The target was a glyoxalase/fosfomycin resistance/dioxygenase domain-containing protein from Microbacteriaceae.

Target sequence: MPVRHLSRVNAGARGRAGALTQGLAYADAASYPRPMAGPIPYLSFDGTARDALEHYREVFGGDVVLHTYAEFGRDDGPEGHIAHGALQGPVDVFASDAAPGEATLELRGILFSLLGASDPATLERWFAALAETGEVIDALALKPWGDHDGQVRDRFGVTRLIGYQGSRTLDDDRSAHSVTRH

Starting nanobody, numbered sequentially: QVQLVESGGGLVQAGDSLRVSCAGSGFTGIPLTMGWFRQAPGKEREFVASILFLGDAKYADSVRGRFTISRDNAESMMYLQMNSLKPEDTAVYYCAAATLIPPDLSDEDEYDYWGQGTQVTVSS

Backbone model:
């Protein structure tokens, strides 16, 4: 029966991805199911949906599916613009090109969480790949509360929170000391 | 378990209209793609129409302008309104669904679930 180390320094607000993220990150990438649950972002672009989805495939892997305005007989925008696009894989994204006059994405106060979305090495690679042509808002690094997290805005303006929990509680320390559970 | 059940087929005269329906159940979420295929006697099954979860629709050339596909995600229903029916439209009509969005909406092999079909017969 595993016993947690009681020196959990995670603050609720700063460590919000702790236990849940650690549970999700426990599975390796090869065993991840193809979930249909939860919200998948549907991003609205101004003619760059194809470029964004291809970039995300290069970063995250998976398959890109693209359907153009022409395929649906739409005449409210350029024929080659994306009426519906998807990245289907480890990180799901929907995207389309807005018709002229319709709103495109403008993100303030929103982070798309990838906390614990894969193993730590993969998360580090994803962060670095997004950062290569994007902007690091907060470096992916060990934080005072014991987790690694960071924030990166990619070249399309999408900001992601990427991170993973720190090391598991040390069992050796627990066995050498009395349990101080609270 | 996923089930798709068609209804609304029948015998009609050329020039008439008919609406066929597909009721879905057992999905853990809404299927992202649904479609209608048809098979005339002695022929291969062919694409009729498909519709994505937000309502964008694709039609076979032979039915464009006469047929309208629609869906009601809240009720798990899909419909095919068939106007100006011709004897060539005589077929068994099959409802199909895919959990994902296929790269080719007209490719029957991309669809995961199928109904039993409903007969539509158009007499001259």
């Amino acid at each position: 029966m595993p016993v947690r180390h009681l020196s959990r320094v995670n603050a609720g607000a700063r460590g919000r991805a702790g236990a849940l993220t650690q549970g999700l990150a426990y599975a390796d990438a090869a065993s991840y199911p193809r979930p249909m649950a939860g919200p998948i972002p549907y991003l609205s672009f101004d003619g760059t949906a194809r470029d964004a989805l291809e970039h995300y495939r290069e970063v995250f892997g998976g398959d890109v599916v693209l359907h153009t305005y022409a395929e649906f007989g739409r005449d409210d925008g350029p024929e080659g613009h994306i009426a519906h696009g998807a990245l289907q894989g480890p990180v799901d994204v929907f995207a389309s090109d807005a018709a002229p006059g319709e709103a495109t994405l403008e993100l303030r106060g929103i982070l798309f969480s990838l906390l614990g979305a894969s193993d730590p090495a993969t998360l580090e690679r994803w962060f670095a790949a997004l950062a290569e042509t994007g902007e690091v808002i907060d470096a992916l690094a060990l934080k005072p509360w014991g987790d690694h997290d960071g924030q990166v805005r990619d070249r399309f303006g999408v900001t992601r929170l990427i991170g993973y929990q720190g090391s598991r509680t040390l069992d050796d320390d627990r066995s050498a000391h009395s349990v101080t559970r609270h | 378990q996923v089930q798709l059940v068609e209804s609304g087929g029948g015998l009609v005269q050329a020039g008439d209209s008919l609406r066929v329906s597909c009721a879905g159940s057992g999905f853990t979420g809404i299927p992202l793609t649904m479609g209608w295929f048809r098979q005339a006697p002695g022929k291969e099954r062919e694409f009729v129409a498909s519709i994505l979860f937000l309502g964008d629709a694709k039609y076979a050339d032979s039915v464009r302008g006469r047929f309208t596909i629609s869906r009601d995600n809240a009720e798990s229903m899909m419909y095919l309104q068939m106007n100006s029916l011709k004897p060539e439209d005589t077929a068994v009509y099959y409802c199909a669904a895919a959990t994902l969005i296929p790269p080719d909406l007209s490719d029957e092999d991309e669809y995961d679930y199928w109904g039993q079909g409903t007969q539509v017969t158009v007499s001259s």

All structures and binding outcomes here were computed, not measured.

## Step 1: positions 54, 56 and 100

Changing the binder's leucine 54 to asparagine, aspartate 56 to valine and leucine 100 to phenylalanine made predicted binding far weaker. The originals, two in CDR2 and one in CDR3, had rested against the target's Tyr42, Phe72 and Gln88, respectively. The variant could not be placed reliably, leaving the cause open.

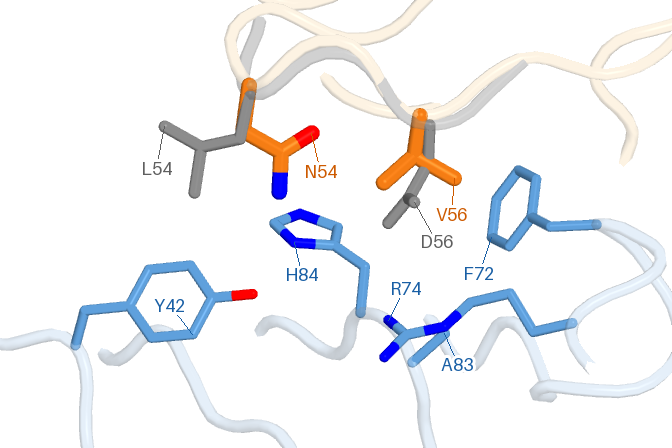
Asn54 and Val56 overlaid on the earlier pose near target Tyr42 and Phe72, with old side chains gray, new ones orange and target residues blue. Dashes in these pictures mark polar contacts in a single prediction; the text counts only contacts that most of the models share.

## Step 2: positions 53 and 103

Phenylalanine 53 to aspartate with proline 103 to leucine ranked far worse than the start. Phe53 had nestled against the target's Tyr42, His84 and Phe94, while Pro103 only grazed Val65 and His67. No dependable pose emerged, but a carboxylate would plausibly suit that aromatic cluster poorly.

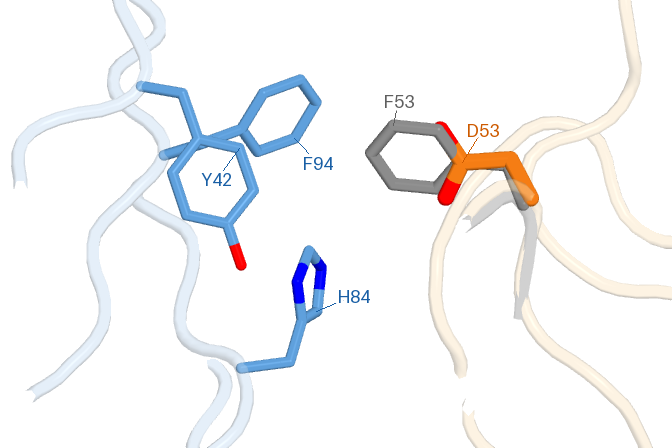
Phe53 to aspartate, overlaid on the earlier pose beside target Tyr42, His84 and Phe94.

## Step 3: positions 53 and 100

Predicted affinity fell sharply with phenylalanine 53 to leucine and leucine 100 to isoleucine, and the binding mode became uncertain. Both replacements were nonpolar, suggesting that shape mattered at the target's aromatic cluster, its Gln88, or both.

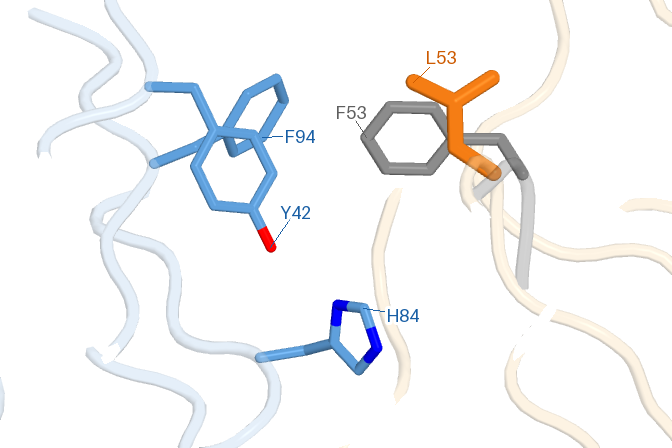
Phe53 to leucine, with target Tyr42, His84 and Phe94.

## Step 4: positions 101 and 103

Isoleucine 101 to threonine and proline 103 to glutamine increased predicted affinity, giving a new running best. Ile101 had leaned on the target's His84. In an adjusted pose, Thr101 kept the backbone hydrogen bond to Gln88, added hydrogen bonds to His84 and Gln88, and touched Val65. Gln103 lay against target Val65 and hydrogen-bonded to the Val64 backbone. These strands apparently suited polar partners, though neither replacement was tested alone.

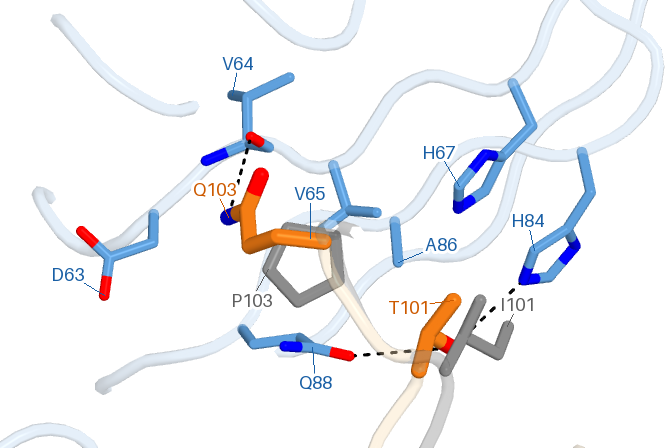
Ile101 to threonine and Pro103 to glutamine, with the old binder overlaid, near target Val64, Val65, His84 and Gln88.

## Step 5: positions 101 and 103

Threonine 101 to phenylalanine plus glutamine 103 to leucine ranked worse than the running best. The binder moved, Phe101 reached the target's Val65, Ala86 and Phe94, and CDR2 gained contacts with His84. However, neither new side chain could hydrogen-bond, and Leu103 hardly met the target, losses that probably outweighed the added packing.

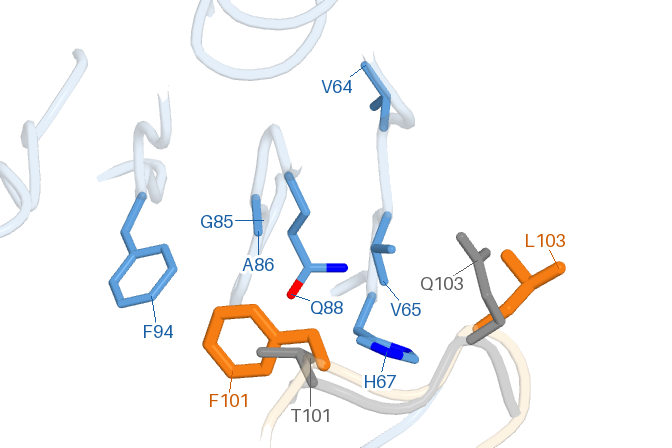
Thr101 to phenylalanine and Gln103 to leucine, near target Val64, Val65, Gln88 and Phe94.

## Step 6: positions 56 and 110

Aspartate 56 to methionine with glutamate 110 to asparagine was computed to be unfavorable. Met56 kept the target's Phe72 and added Ala83 and His84, but gave up aspartate's salt bridge to Arg74. As the binder resettled, its Leu54 left target Tyr42. Position 110 made no lasting contact either way.

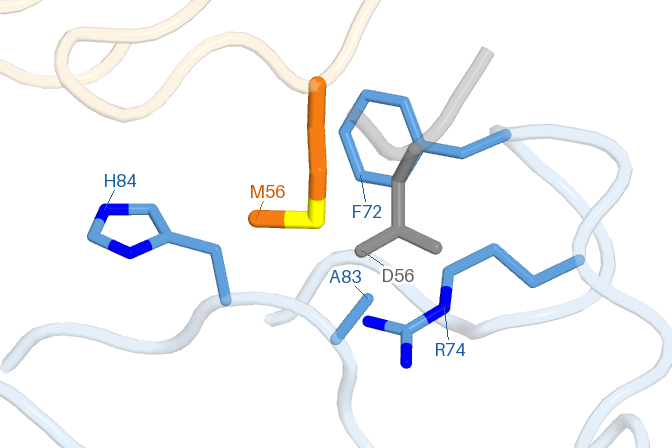
Asp56 to methionine, with target Phe72, Arg74, Ala83 and His84.

## Step 7: positions 32 and 56

Leucine 32 to methionine, in CDR1, and aspartate 56 to glycine were predicted to be strongly deleterious, and left the placement unresolved. Leu32 had contacted the target's Phe94, and glycine offered no side chain for its Phe72 or Arg74.

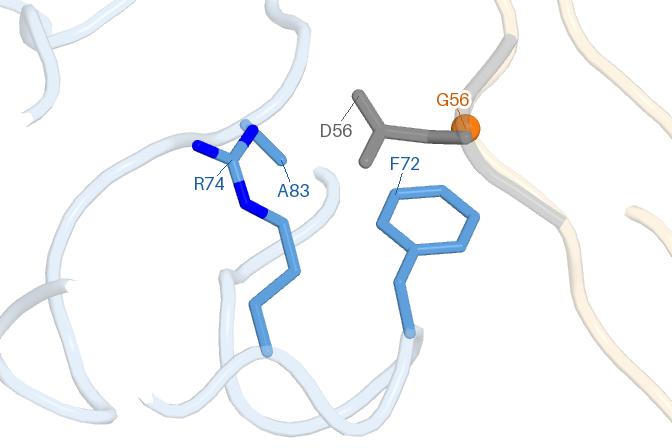
Asp56 to glycine, overlaid on the earlier pose near target Phe72 and Arg74.

## Step 8: positions 58 and 101

With lysine 58 to tyrosine and threonine 101 to asparagine, the design ranked far worse and had no trustworthy pose. Tyrosine could not reproduce lysine's salt bridge to the target's Glu71. Asparagine, although polar, lacked threonine's branched shape, which may have suited target Val65.

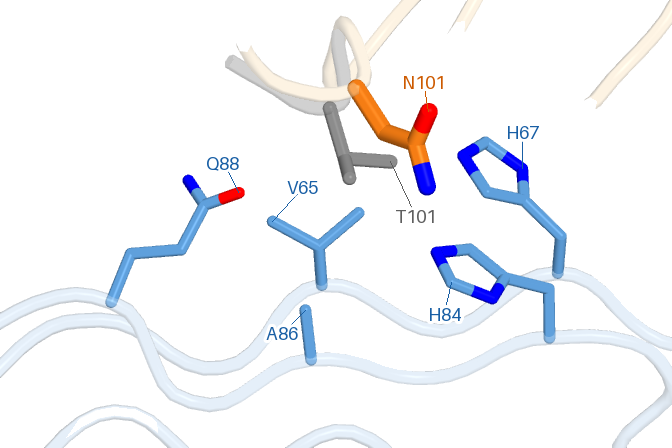
Thr101 to asparagine, overlaid on the earlier pose near target Val65, His84 and Gln88.

## Step 9: positions 29, 32 and 56

Glycine 29 to serine, leucine 32 to glutamate and aspartate 56 to leucine strengthened predicted binding, and all three entered the running best. Ser29 brushed the target's Ala13, and Glu32 still met Phe94. Leu56 lay against target Phe72 and Ala83, a reasonable nonpolar match. The new pose lacked both the Arg74 salt bridge and one hydrogen bond from binder Thr101 to Gln88, so neither appeared essential.

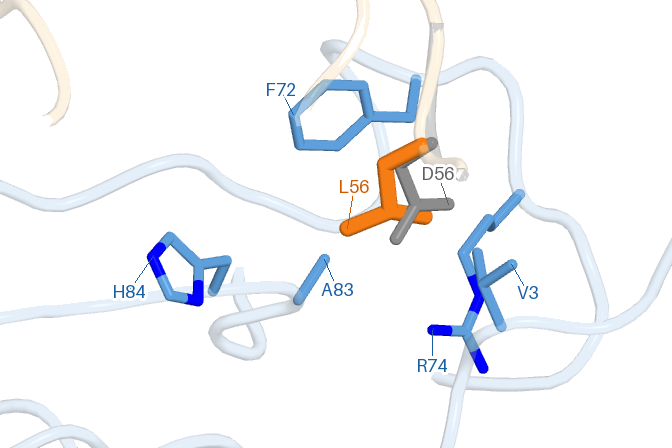
Asp56 to leucine, with the old binder overlaid, near target Phe72, Arg74 and Ala83.

## Step 10: positions 56 and 99

Predicted affinity decreased with leucine 56 to phenylalanine and threonine 99 to tyrosine. In a displaced pose, Phe56 added the target's Arg74 and His84 to leucine's partners, and the previously unengaged position 99 reached Pro33. These extra contacts did not explain the decline.

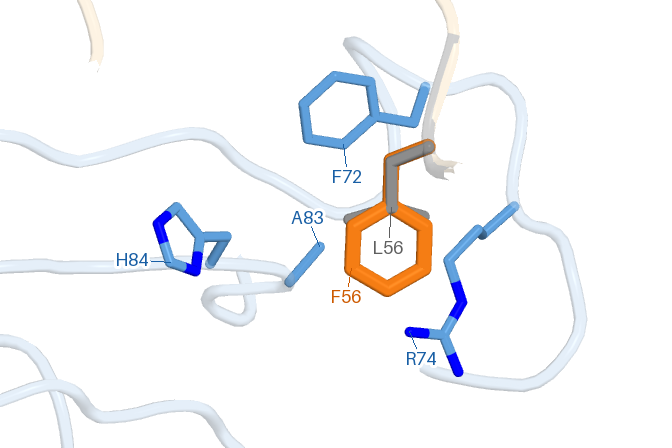
Leu56 to phenylalanine, with the old binder overlaid, near target Phe72, Arg74, Ala83 and His84.

## Step 11: positions 32 and 58

Glutamate 32 to valine together with lysine 58 to histidine ranked far worse. No convincing complex formed. Shorter and mostly uncharged, histidine would be a poor substitute in the salt bridge to the target's Glu71, though valine might also have disturbed the contact with Phe94.

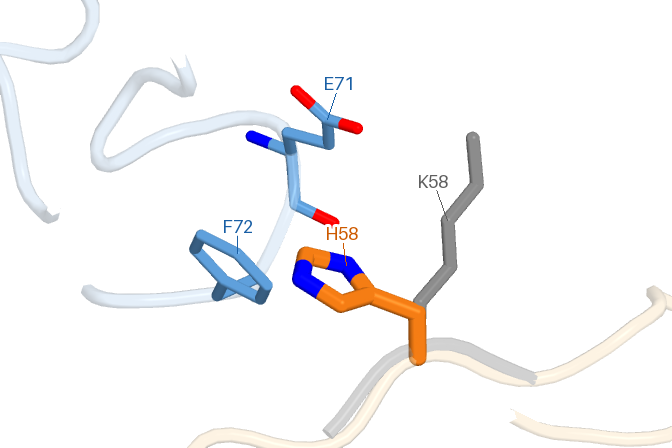
Lys58 to histidine, overlaid on the earlier pose near target Glu71 and Phe72.

## Step 12: positions 28 and 53

Threonine 28 to leucine and phenylalanine 53 to tryptophan were computed to be highly unfavorable. Position 28 stayed off the interface, while Trp53 lost phenylalanine's hold on the target's His84 and Phe94, perhaps through excess bulk. The binder slid, its Glu32 trading Phe94 for a hydrogen bond to His84.

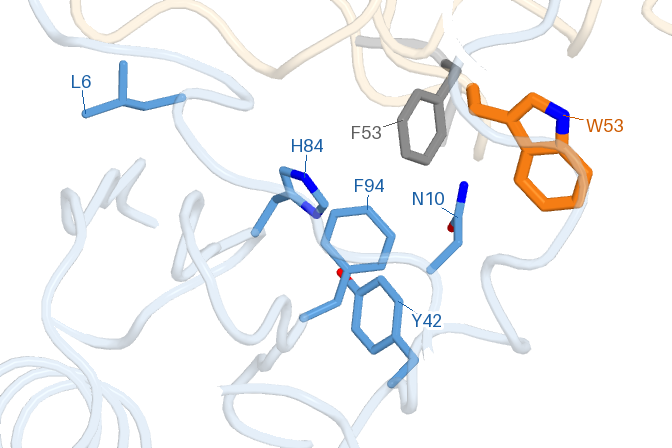
Phe53 to tryptophan, with target Tyr42, His84 and Phe94.

## Step 13: positions 54 and 106

Leucine 54 to glutamine with serine 106 to glutamate was predicted to be beneficial and became the running best. Leu54 had touched the target's Leu6, Tyr42 and His84. Gln54 instead hydrogen-bonded to the latter two, whose rings carry polar groups, and binder Phe53 regained Tyr42 as the pose adjusted. Position 106 had no persistent partner, making glutamine the likelier, though unproven, contributor.

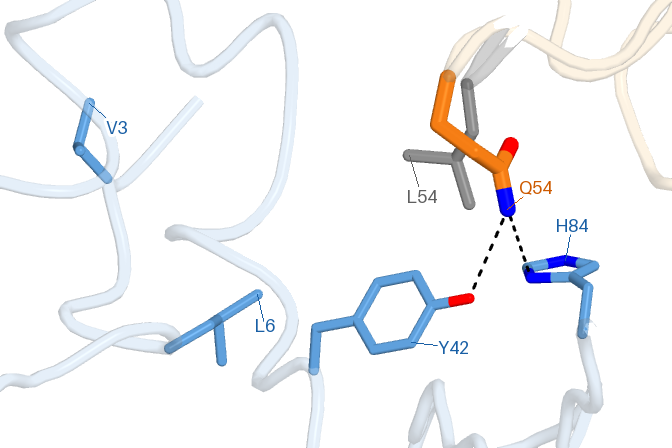
Leu54 to glutamine, with target Leu6, Tyr42 and His84.

## Step 14: positions 56, 103 and 105

Predicted binding was weaker after leucine 56 to glutamine, glutamine 103 to tyrosine and leucine 105 to methionine. In the altered pose, Gln56 added hydrogen bonds to the target's Arg74 and Ala83 backbone, and Met105 retained leucine's partners, His67 and Phe72. Tyr103 kept target Val65 but lost the bond to the Val64 backbone, a possible cause.

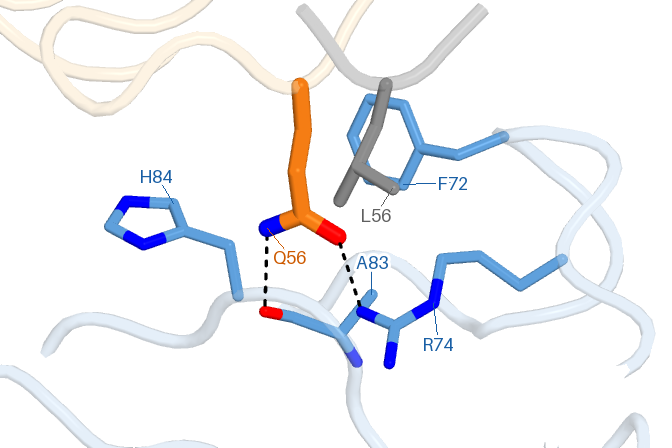
Leu56 to glutamine, with target Phe72, Arg74 and Ala83.

## Step 15: positions 54 and 56

Returning glutamine 54 to leucine while changing leucine 56 to isoleucine greatly decreased predicted affinity. The binder shifted, Leu54 touched the target's Tyr42 without either hydrogen bond, and Ile56 kept Phe72 but lost Ala83. Since Leu54 had been tolerated earlier, isoleucine's branching near the backbone probably contributed.

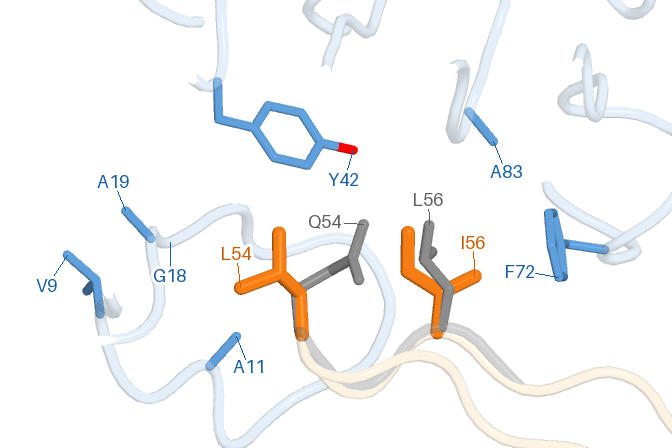
Gln54 to leucine and Leu56 to isoleucine, with the old binder overlaid, near target Tyr42, Phe72 and Ala83.

## Step 16: positions 28, 53 and 56

Threonine 28 to aspartate, phenylalanine 53 to tyrosine and leucine 56 to isoleucine ranked far worse. The binder was repositioned, with Tyr53 off the target's aromatic cluster, Glu32 off Phe94 and Ile56 again missing Ala83. Position 28 remained unengaged. Tyrosine's hydroxyl may have fitted poorly, but Ile56 was also suspect.

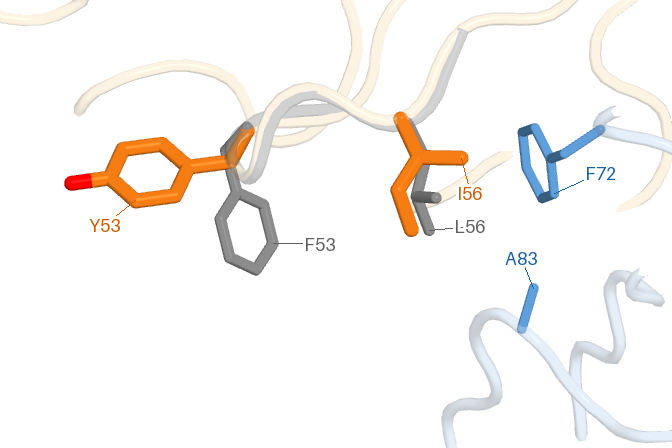
Leu56 to isoleucine and Phe53 to tyrosine, with the old binder overlaid, and target Phe72 and Ala83.

## Step 17: positions 100 and 105

Leucine 100 to tyrosine and leucine 105 to tyrosine were predicted to be markedly deleterious. Tyr100 added the target's His5 and Leu6 to Gln88, and Tyr105 kept His67 and Phe72. The larger rings may have forced the accompanying movement, in which binder Glu32 left Phe94, despite hydrogen bonds gained with target His84 and Gln88.

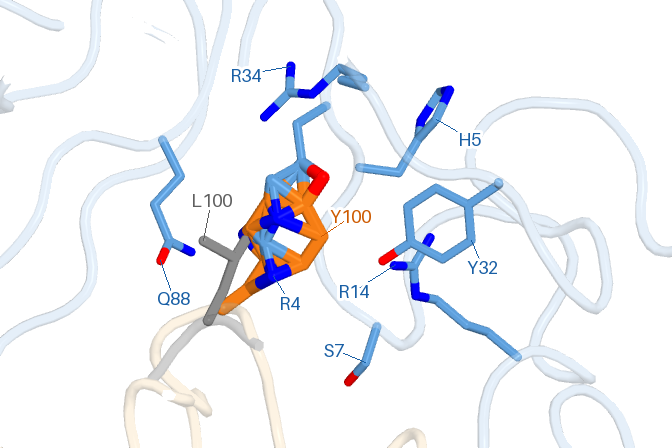
Leu100 to tyrosine, with the old binder overlaid, near target His5 and Gln88.

## Step 18: positions 32, 56 and 105

Glutamate 32 to valine, leucine 56 to glutamine and leucine 105 to arginine left predicted binding far weaker and the pose undetermined. Gln56 had allowed a pose before, so suspicion fell on Val32, or on arginine's charge beside the target's His67 and Phe72.

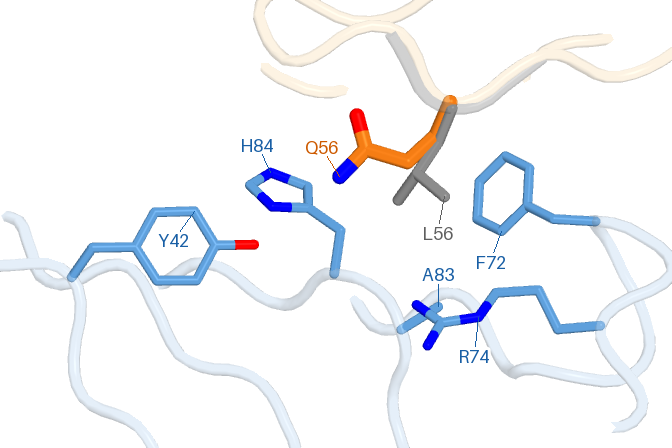
Leu56 to glutamine, overlaid on the earlier pose near target Phe72, Arg74 and Ala83.

## What the predictions favored

The best design came from step 13 and ranked far better than the start, with a confidently modelled interface. It carried Ser29, Glu32, Gln54, Leu56, Thr101, Gln103 and Glu106.

Final sequence: QVQLVESGGGLVQAGDSLRVSCAGSGFTSIPETMGWFRQAPGKEREFVASILFQGLAKYADSVRGRFTISRDNAESMMYLQMNSLKPEDTAVYYCAAATLTPQDLEDEDEYDYWGQGTQVTVSS

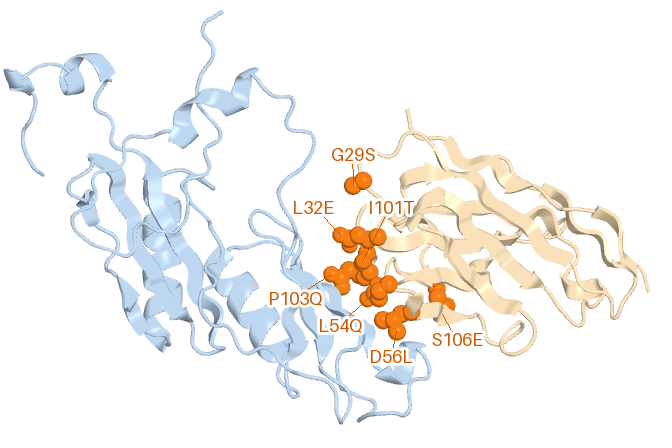
The final complex, target pale blue and binder pale orange, with side chains differing from the start as orange spheres.

Because replacements always came in groups, individual preferences remained inferences. In CDR2, the predictions favored Phe53 against the target's Tyr42, His84 and Phe94, with Gln54 hydrogen-bonding to the first two and CDR1's Glu32 flanking Phe94. They favored leucines at binder positions 52, 56 and 105 around target Phe72, and a positive Lys58 opposite Glu71.

In CDR3, they favored Leu100 and a small, branched Thr101 at target Gln88, Pro102's backbone bond to His67, and an amide at 103 reaching the Val64 backbone.

The changes to avoid were those recurring in poorly ranked designs: replacing Phe53 or Lys58, valine at 32, valine or isoleucine at 56, and larger aromatic side chains in place of the interface leucines.